How does a small helical protein grip a surface that mixes acidic side chains, greasy patches, exposed backbone and arginine? That is the problem posed by a site on a MaoC family dehydratase N-terminal domain-containing protein from Nocardioides.

Here is the target: MSEHQASGPMGLYYEEFEIGWSMRTAGRTVRDYDVSTFVALAGFVEPLFLDERQANLGGDGRRVVPGALTFSLAEGLVMQTNTLHHTAVAFLGADVEVLAPVFVGDSIEVQVEVVDRRLTSKGDRGLVRTENRVVRDGEEVLRYRPLRMIRCADGS

And here is our 63-residue starting binder: MFSEEEREKMTPKQRRAYFRFNLAQQILRVALRRSGDGKSKEEVARAAKELQEALEALQEALS

The predicted pose of the binder on its target:
């Protein structure tokens, strides 16, 4: 028996991801150490992220947050909702559009809406596409449309 | 709270409503932990409103 499945609620199955269903995440603030950790972890040692060029982007001296980090933090916020807990099988891809710069000190949340879905030929799993909008103070700063493989309720 | 057995018997609509309610509780708890001097007061208000709406939706789905 899998103890990890018994220790918490399952996330949503394919059947619950009806087109038009939506949610939002809790918010979080982007901290300086988030950027430093990401740059070091991911090897983002580019002048833009090591150079204090935030003045050219309107950040009022604040460090710019890499778009890839904003995307990664957004995915973390989505994971923390438990929507995908034990029910997501694979992340299959996403289009990511950076719409505005994000700076250290900004708070973000993610608004998620199901925009498409279909069952696989086996019928034990389905593909779910959401539109995920990363929002800072009501302004959309990044948008992505992940495609995920999700278990069906009756699929193993 | 609903038992594990009760949750397994929910329809998809009921499961979405129940999940929304649990998520609203989590968001409020996070907002309250971040609350201090007003930086988070607007988020606490938004989270509390969502929790109320989520509860109403759950009650409707169970009726």
């Amino acid at each position: 028996m899998s103890e990890h499945q018994a220790s918490g609620p399952m996330g949503l199955y394919y059947e619950e991801f009806e087109i038009g269903w939506s949610m939002r995440t809790a918010g979080r603030t982007v901290r300086d150490y988030d950027v430093s950790t990401f740059v070091a972890l991911a090897g983002f040692v580019e002048p833009l992220f090591l150079d204090e060029r935030q003045a050219n982007l309107g950040g009022d001296g604040r460090r710019v947050v890499p778009g890839a980090l904003t995307f990664s933090l957004a995915e973390g916020l989505v994971m923390q909702t438990n929507t995908l807990h034990h029910t997501a099988v694979a992340f299959l891809g996403a289009d990511v559009e950076v719409l505005a710069p994000v700076f250290v000190g900004d708070s973000i949340e993610v608004q998620v809406e199901v925009v498409d879905r279909r069952l696989t030929s086996k019928g034990d799993r389905g593909l779910v596409r959401t539109e995920n909008r990363v929002v800072r103070d009501g302004e959309e700063v990044l948008r992505y449309r992940p495609l995920r493989m999700i278990r069906c309720a009756d699929g193993s | 709270m609903f038992s594990e057995e009760e949750r397994e018997k929910m329809t998809p609509k009921q499961r979405r409503a129940y999940f929304r309610f649990n998520l609203a509780q989590q968001i409020l708890r996070v907002a309250l932990r971040r609350s201090g001097d007003g930086k988070s007061k607007e988020e606490v208000a938004r989270a509390a409103k969502e929790l109320q709406e989520a509860l109403e939706a759950l009650q409707e789905a169970l009726s």

Every structure and outcome we discuss is computed, and none has been confirmed by experiment. We compare each mutant with the working design, the best so far.

## F19I

The F19I mutation is predicted to compromise affinity severely. The binder's Phe19, on its second helix, rests against target Leu12, Thr81, Asn82 and Thr83. With isoleucine, no reliable pose emerges. Perhaps the smaller side chain cannot replace the ring in this setting.

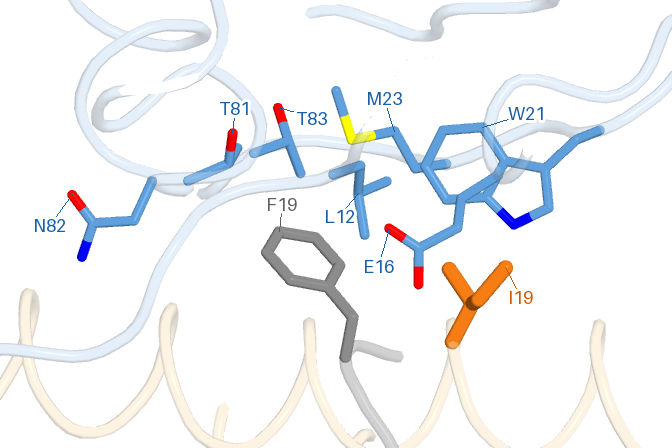
F19I, with the old side chain gray, the new one orange and target residues, including Leu12, Thr81, Asn82 and Thr83, blue. Here and below, any dashes link polar atoms that lie close in one sampled model; the discussion ignores those that don't recur across predictions.

## R16G

In the R16G mutant, the modelled interaction is greatly weakened. The binder's Arg16 forms a salt bridge with target Glu18, hydrogen-bonds to the Glu16 backbone and leans on Trp21. Glycine offers no side chain and tends to loosen helices, which may explain the uncertain pose.

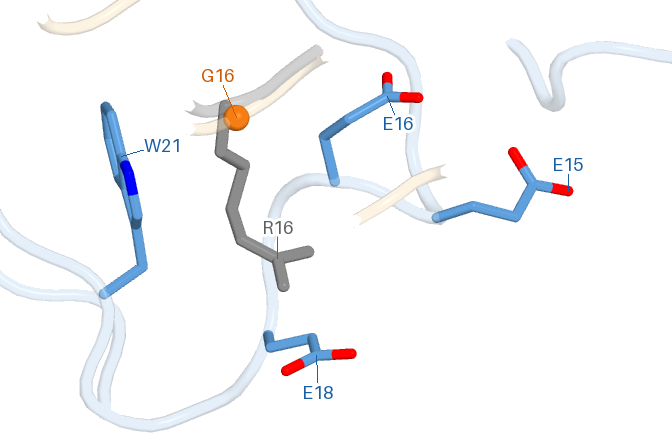
R16G laid onto the earlier pose, near target Glu16, Glu18 and Trp21.

## A48K

The A48K swap enhances predicted affinity, and we keep it. Neither residue at this third-helix position steadily touches the target. Elsewhere, the binder's Phe19 gains target Trp21 and Met23, while its Glu43 loses a salt bridge to target Arg24. Any benefit seems indirect.

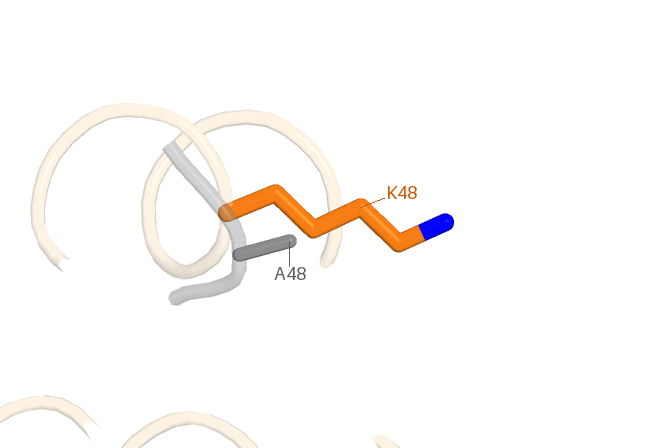
A48K, with no target residue close enough to draw.

## R16E+L23K+K39R

For R16E+L23K+K39R, the prediction is a large loss, with no dependable pose. Glutamate replaces the arginine facing target Glu16 and Glu18. Lysine brings charge where leucine touched target Met23 and Thr81. The third swap alters the partner of target Asp137. Repulsion at binder position 16 is plausible, but we cannot separate the causes.

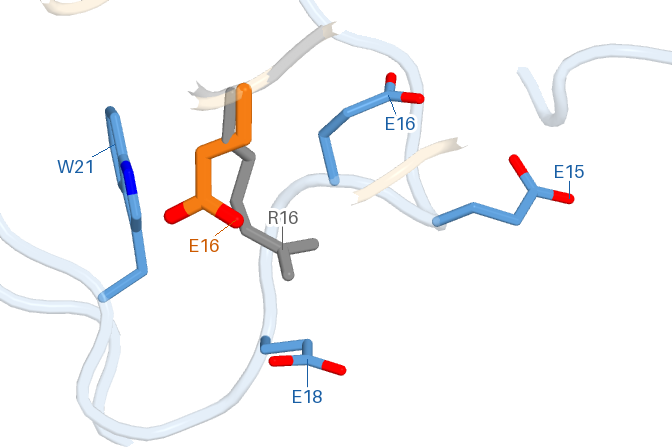
R16E laid onto the earlier pose, near target Glu16, Glu18 and Trp21.

## R20L

Given R20L, the binder is predicted to bind much better. Its Arg20 had no steady partner, whereas leucine settles against target Trp21 and Met23, apparently a good hydrophobic match. The binder's Glu43 and Glu50 also form salt bridges with target Arg24, and its Arg46 lies against that side chain. This becomes the working design.

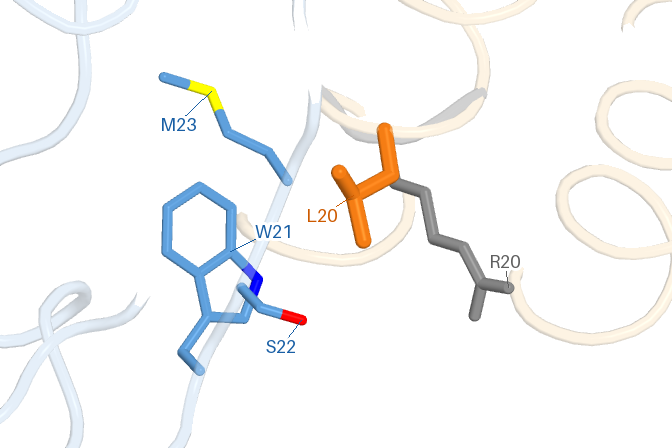
R20L beside target Trp21, Ser22 and Met23.

## E43F

If we introduce E43F, we expect far looser binding. The binder's Glu43 pairs with target Arg24, despite sitting near the like charge of target Glu109. Phenylalanine is bulky and cannot form that salt bridge, a likely reason the model finds no convincing pose.

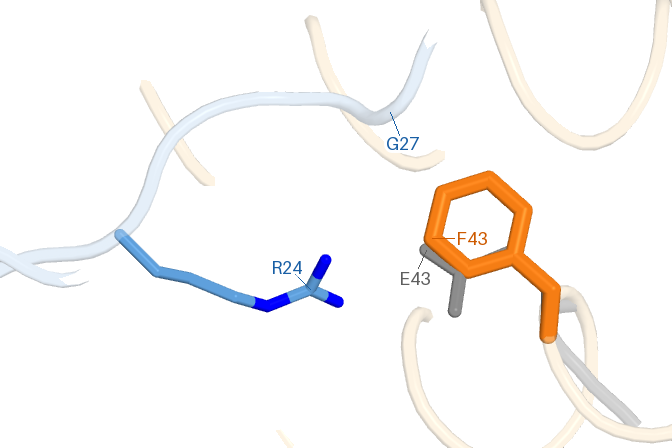
E43F laid onto the earlier pose, near target Arg24 and Gly27.

## E4K

The E4K mutation sharply compromises predicted affinity and leaves the pose unresolved. Yet the binder's Glu4, on the first helix, has no steady target partner. The contacts do not explain this one.

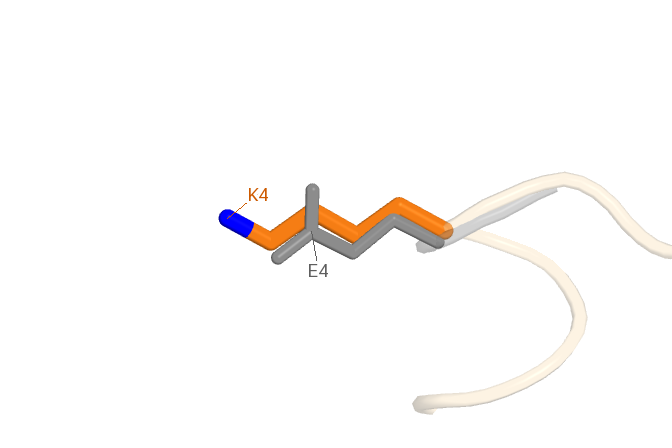
E4K laid onto the earlier pose, with no target residue close enough to draw.

## R46M

In the R46M mutant, the computed interaction is weakened. The binder's Arg46 bridges to target Glu109 and lies along Arg24, despite their shared charge. Methionine loses the bridge and only grazes Arg24. Salt bridges from binder Glu43 to target Arg24 and binder Lys39 to target Asp137 also vanish, suggesting an interdependent network.

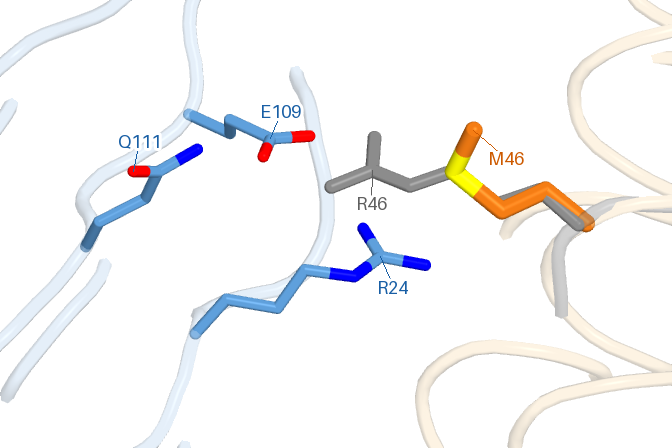
R46M near target Arg24, Glu109 and Gln111.

## L20Q+L23Q+R34F

Together, L20Q+L23Q+R34F reduce predicted affinity. The binder's Gln20 keeps target Met23 but loses Trp21, while its Gln23 adds a hydrogen bond to the target's Arg24 backbone. Phe34 gives up the binder's hydrogen bonds to target Thr29 and Ser107, and binder Phe19 slips off target Trp21 and Met23. The losses seem to outweigh the new bond, though no single swap can be blamed.

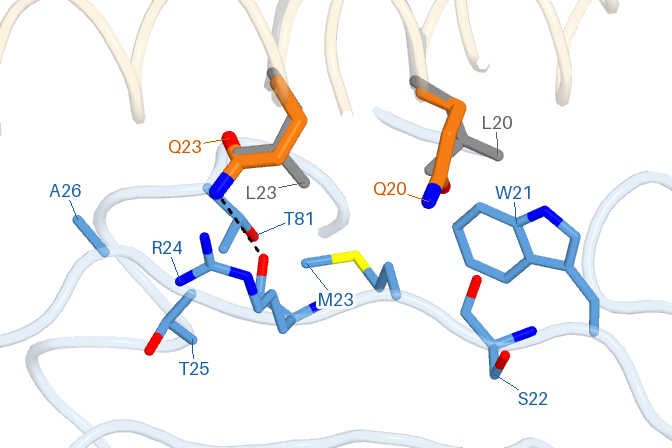
L20Q and L23Q near target Trp21, Met23, Arg24 and Thr81.

## I27T

For I27T, the computed verdict is a loss. The binder's Ile27 covers target Arg24, Thr25 and Ala26, which threonine merely brushes. This stretch appears to want the larger nonpolar side chain.

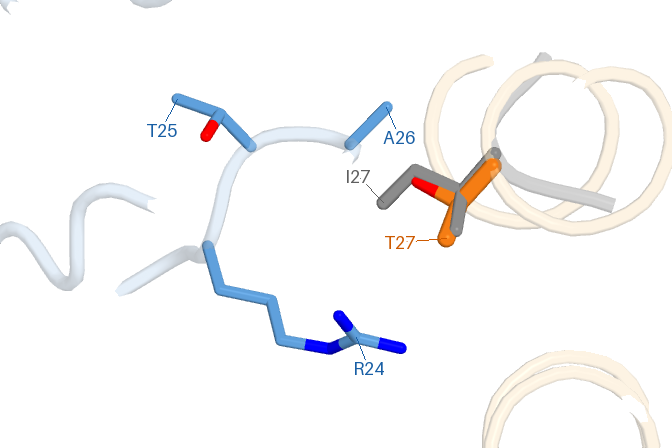
I27T against target Arg24, Thr25 and Ala26.

## R7Q+F19I+L23N

With R7Q+F19I+L23N, the binder is predicted to bind better, so all three swaps go forward. Its Arg7 only skimmed target Gly8, but Gln7 hydrogen-bonds to the Met10 backbone. Binder Asn23 gives up target Met23, keeps Thr81 and bonds to the Arg24 backbone. Binder Ile19 nestles against target Gly11, Leu12, Trp21 and Thr83. Nearby, the binder gains contacts with target Pro9 and Leu12, while its Gln26 loses a hydrogen bond to the Gln80 backbone.

Remember that F19I alone fared badly in the starting design. Its effect seems to depend on its neighbours, and the credit here belongs to the combination.

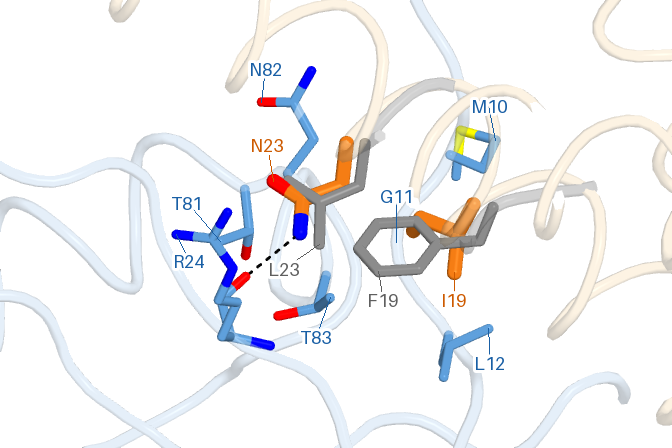
F19I and L23N near target Gly11, Leu12, Arg24, Thr81 and Thr83.

## Q26N

If we introduce Q26N, we expect steady binding. The binder's Gln26 now makes only glancing contact with target Gln80, as does the shorter asparagine, so little seems to be at stake. We keep glutamine.

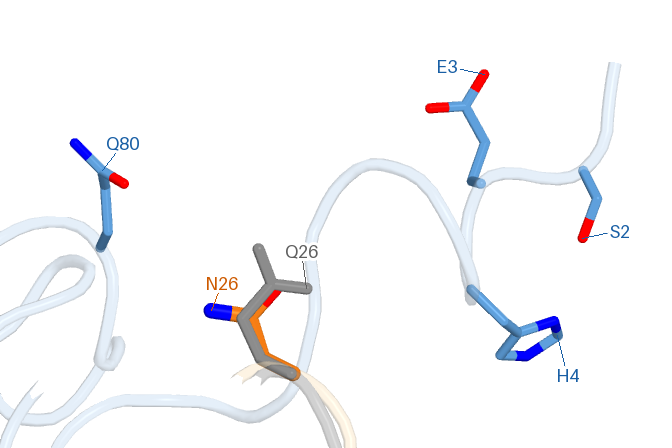
Q26N near target Gln80 and His4.

## E50A

The E50A mutation compromises predicted affinity. Alanine removes the salt bridge from the binder's Glu50 to target Arg24, and binder Arg46 loses its contact with that arginine too. Arg24 appears to reward acidic partners.

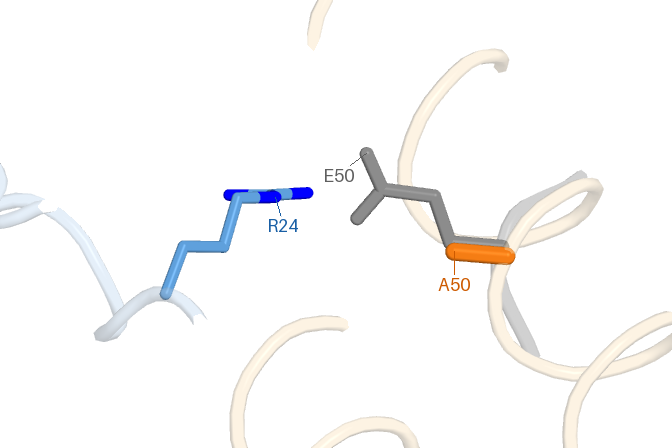
E50A beside target Arg24.

## N22F

In the N22F mutant, the modelled interaction is essentially preserved. The binder's Asn22 touches target Pro9, and phenylalanine also reaches Gly8 and Asn82. More contact brings no clear gain here, so the working design stands.

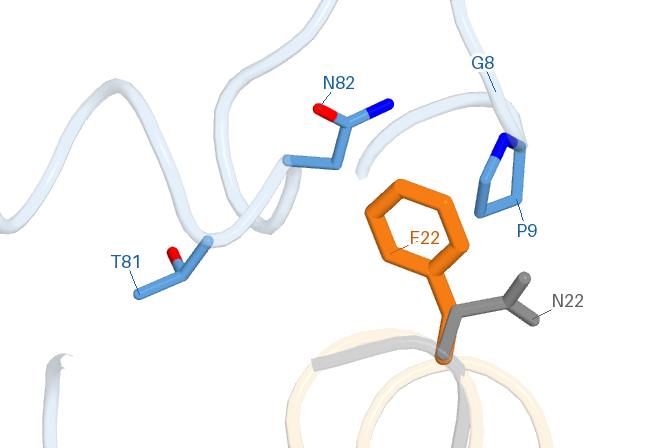
N22F near target Gly8, Pro9 and Asn82.

## S3T+E4K+N22F

The S3T+E4K+N22F combination is about neutral for predicted affinity, and we leave it behind. The binder's Phe22 repeats the contacts we just saw, and its position 3 stays without a partner. Lys4 rests on target Met10, which the glutamate only grazed. So the earlier penalty for E4K seems to depend on context.

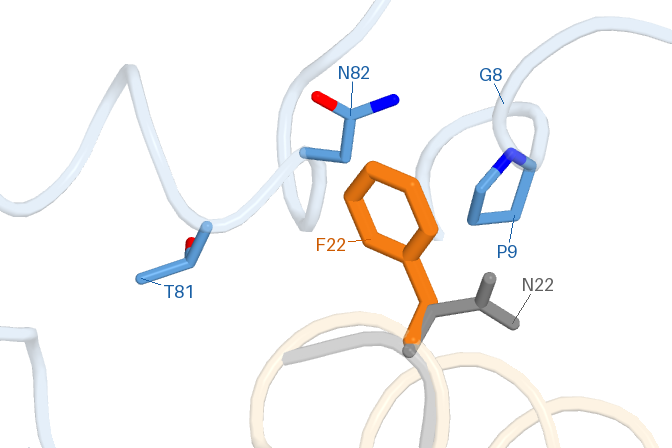
N22F within the triple mutant, near target Gly8, Pro9 and Asn82.

## S3T

For S3T alone, the prediction is no real change. Neither serine nor threonine in this binder loop holds a steady target contact, and we keep serine.

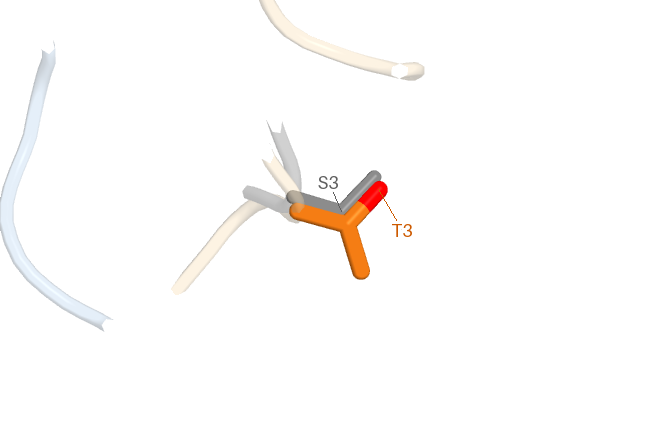
S3T, with no target residue close enough to draw.

## What this target wants

The best design carries R7Q+F19I+R20L+L23N+A48K. It is predicted to bind far better than the start, with a confidently modelled interface.

Its sequence is: MFSEEEQEKMTPKQRRAYILFNNAQQILRVALRRSGDGKSKEEVARAKKELQEALEALQEALS

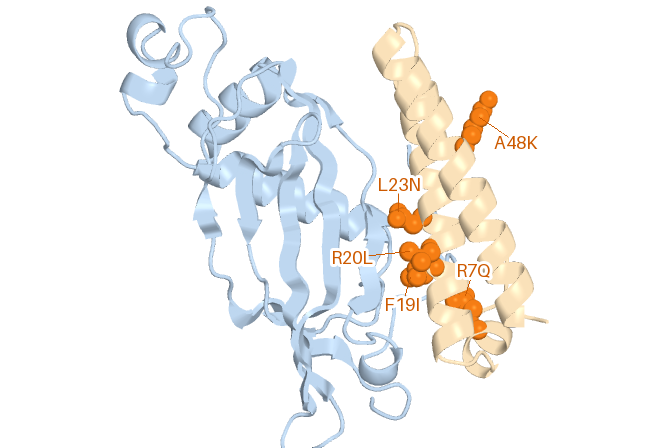
The final complex, with the target pale blue, the binder pale orange and side chains that differ from the start as orange spheres.

The predictions favor a second helix that changes chemistry along its length. Binder Arg16, with Arg15 beside it, meets the target's acidic Glu16 and Glu18. Next comes nonpolar contact: Leu20 against target Trp21 and Met23, the largest single improvement, then Ile27 over target Arg24 to Ala26. Position 19 is hydrophobic too, though isoleucine is favored only in combination.

In the final model, the binder's Gln7 and Asn23 hydrogen-bond to target backbone, and its Arg34 bonds to target Thr29 and Ser107, but none of these was changed alone. On the third helix, the predictions favor Glu43 and Glu50 facing target Arg24, with Arg46 reaching target Glu109. Binder Lys48 helps without steady target contact.

They argue against removing the charges at binder positions 16, 43, 46 and 50, or putting a smaller polar residue at 27. The swaps tried at 3, 22 and 26 make little difference. And as positions 4 and 19 suggest, a swap should be judged again once its surroundings change.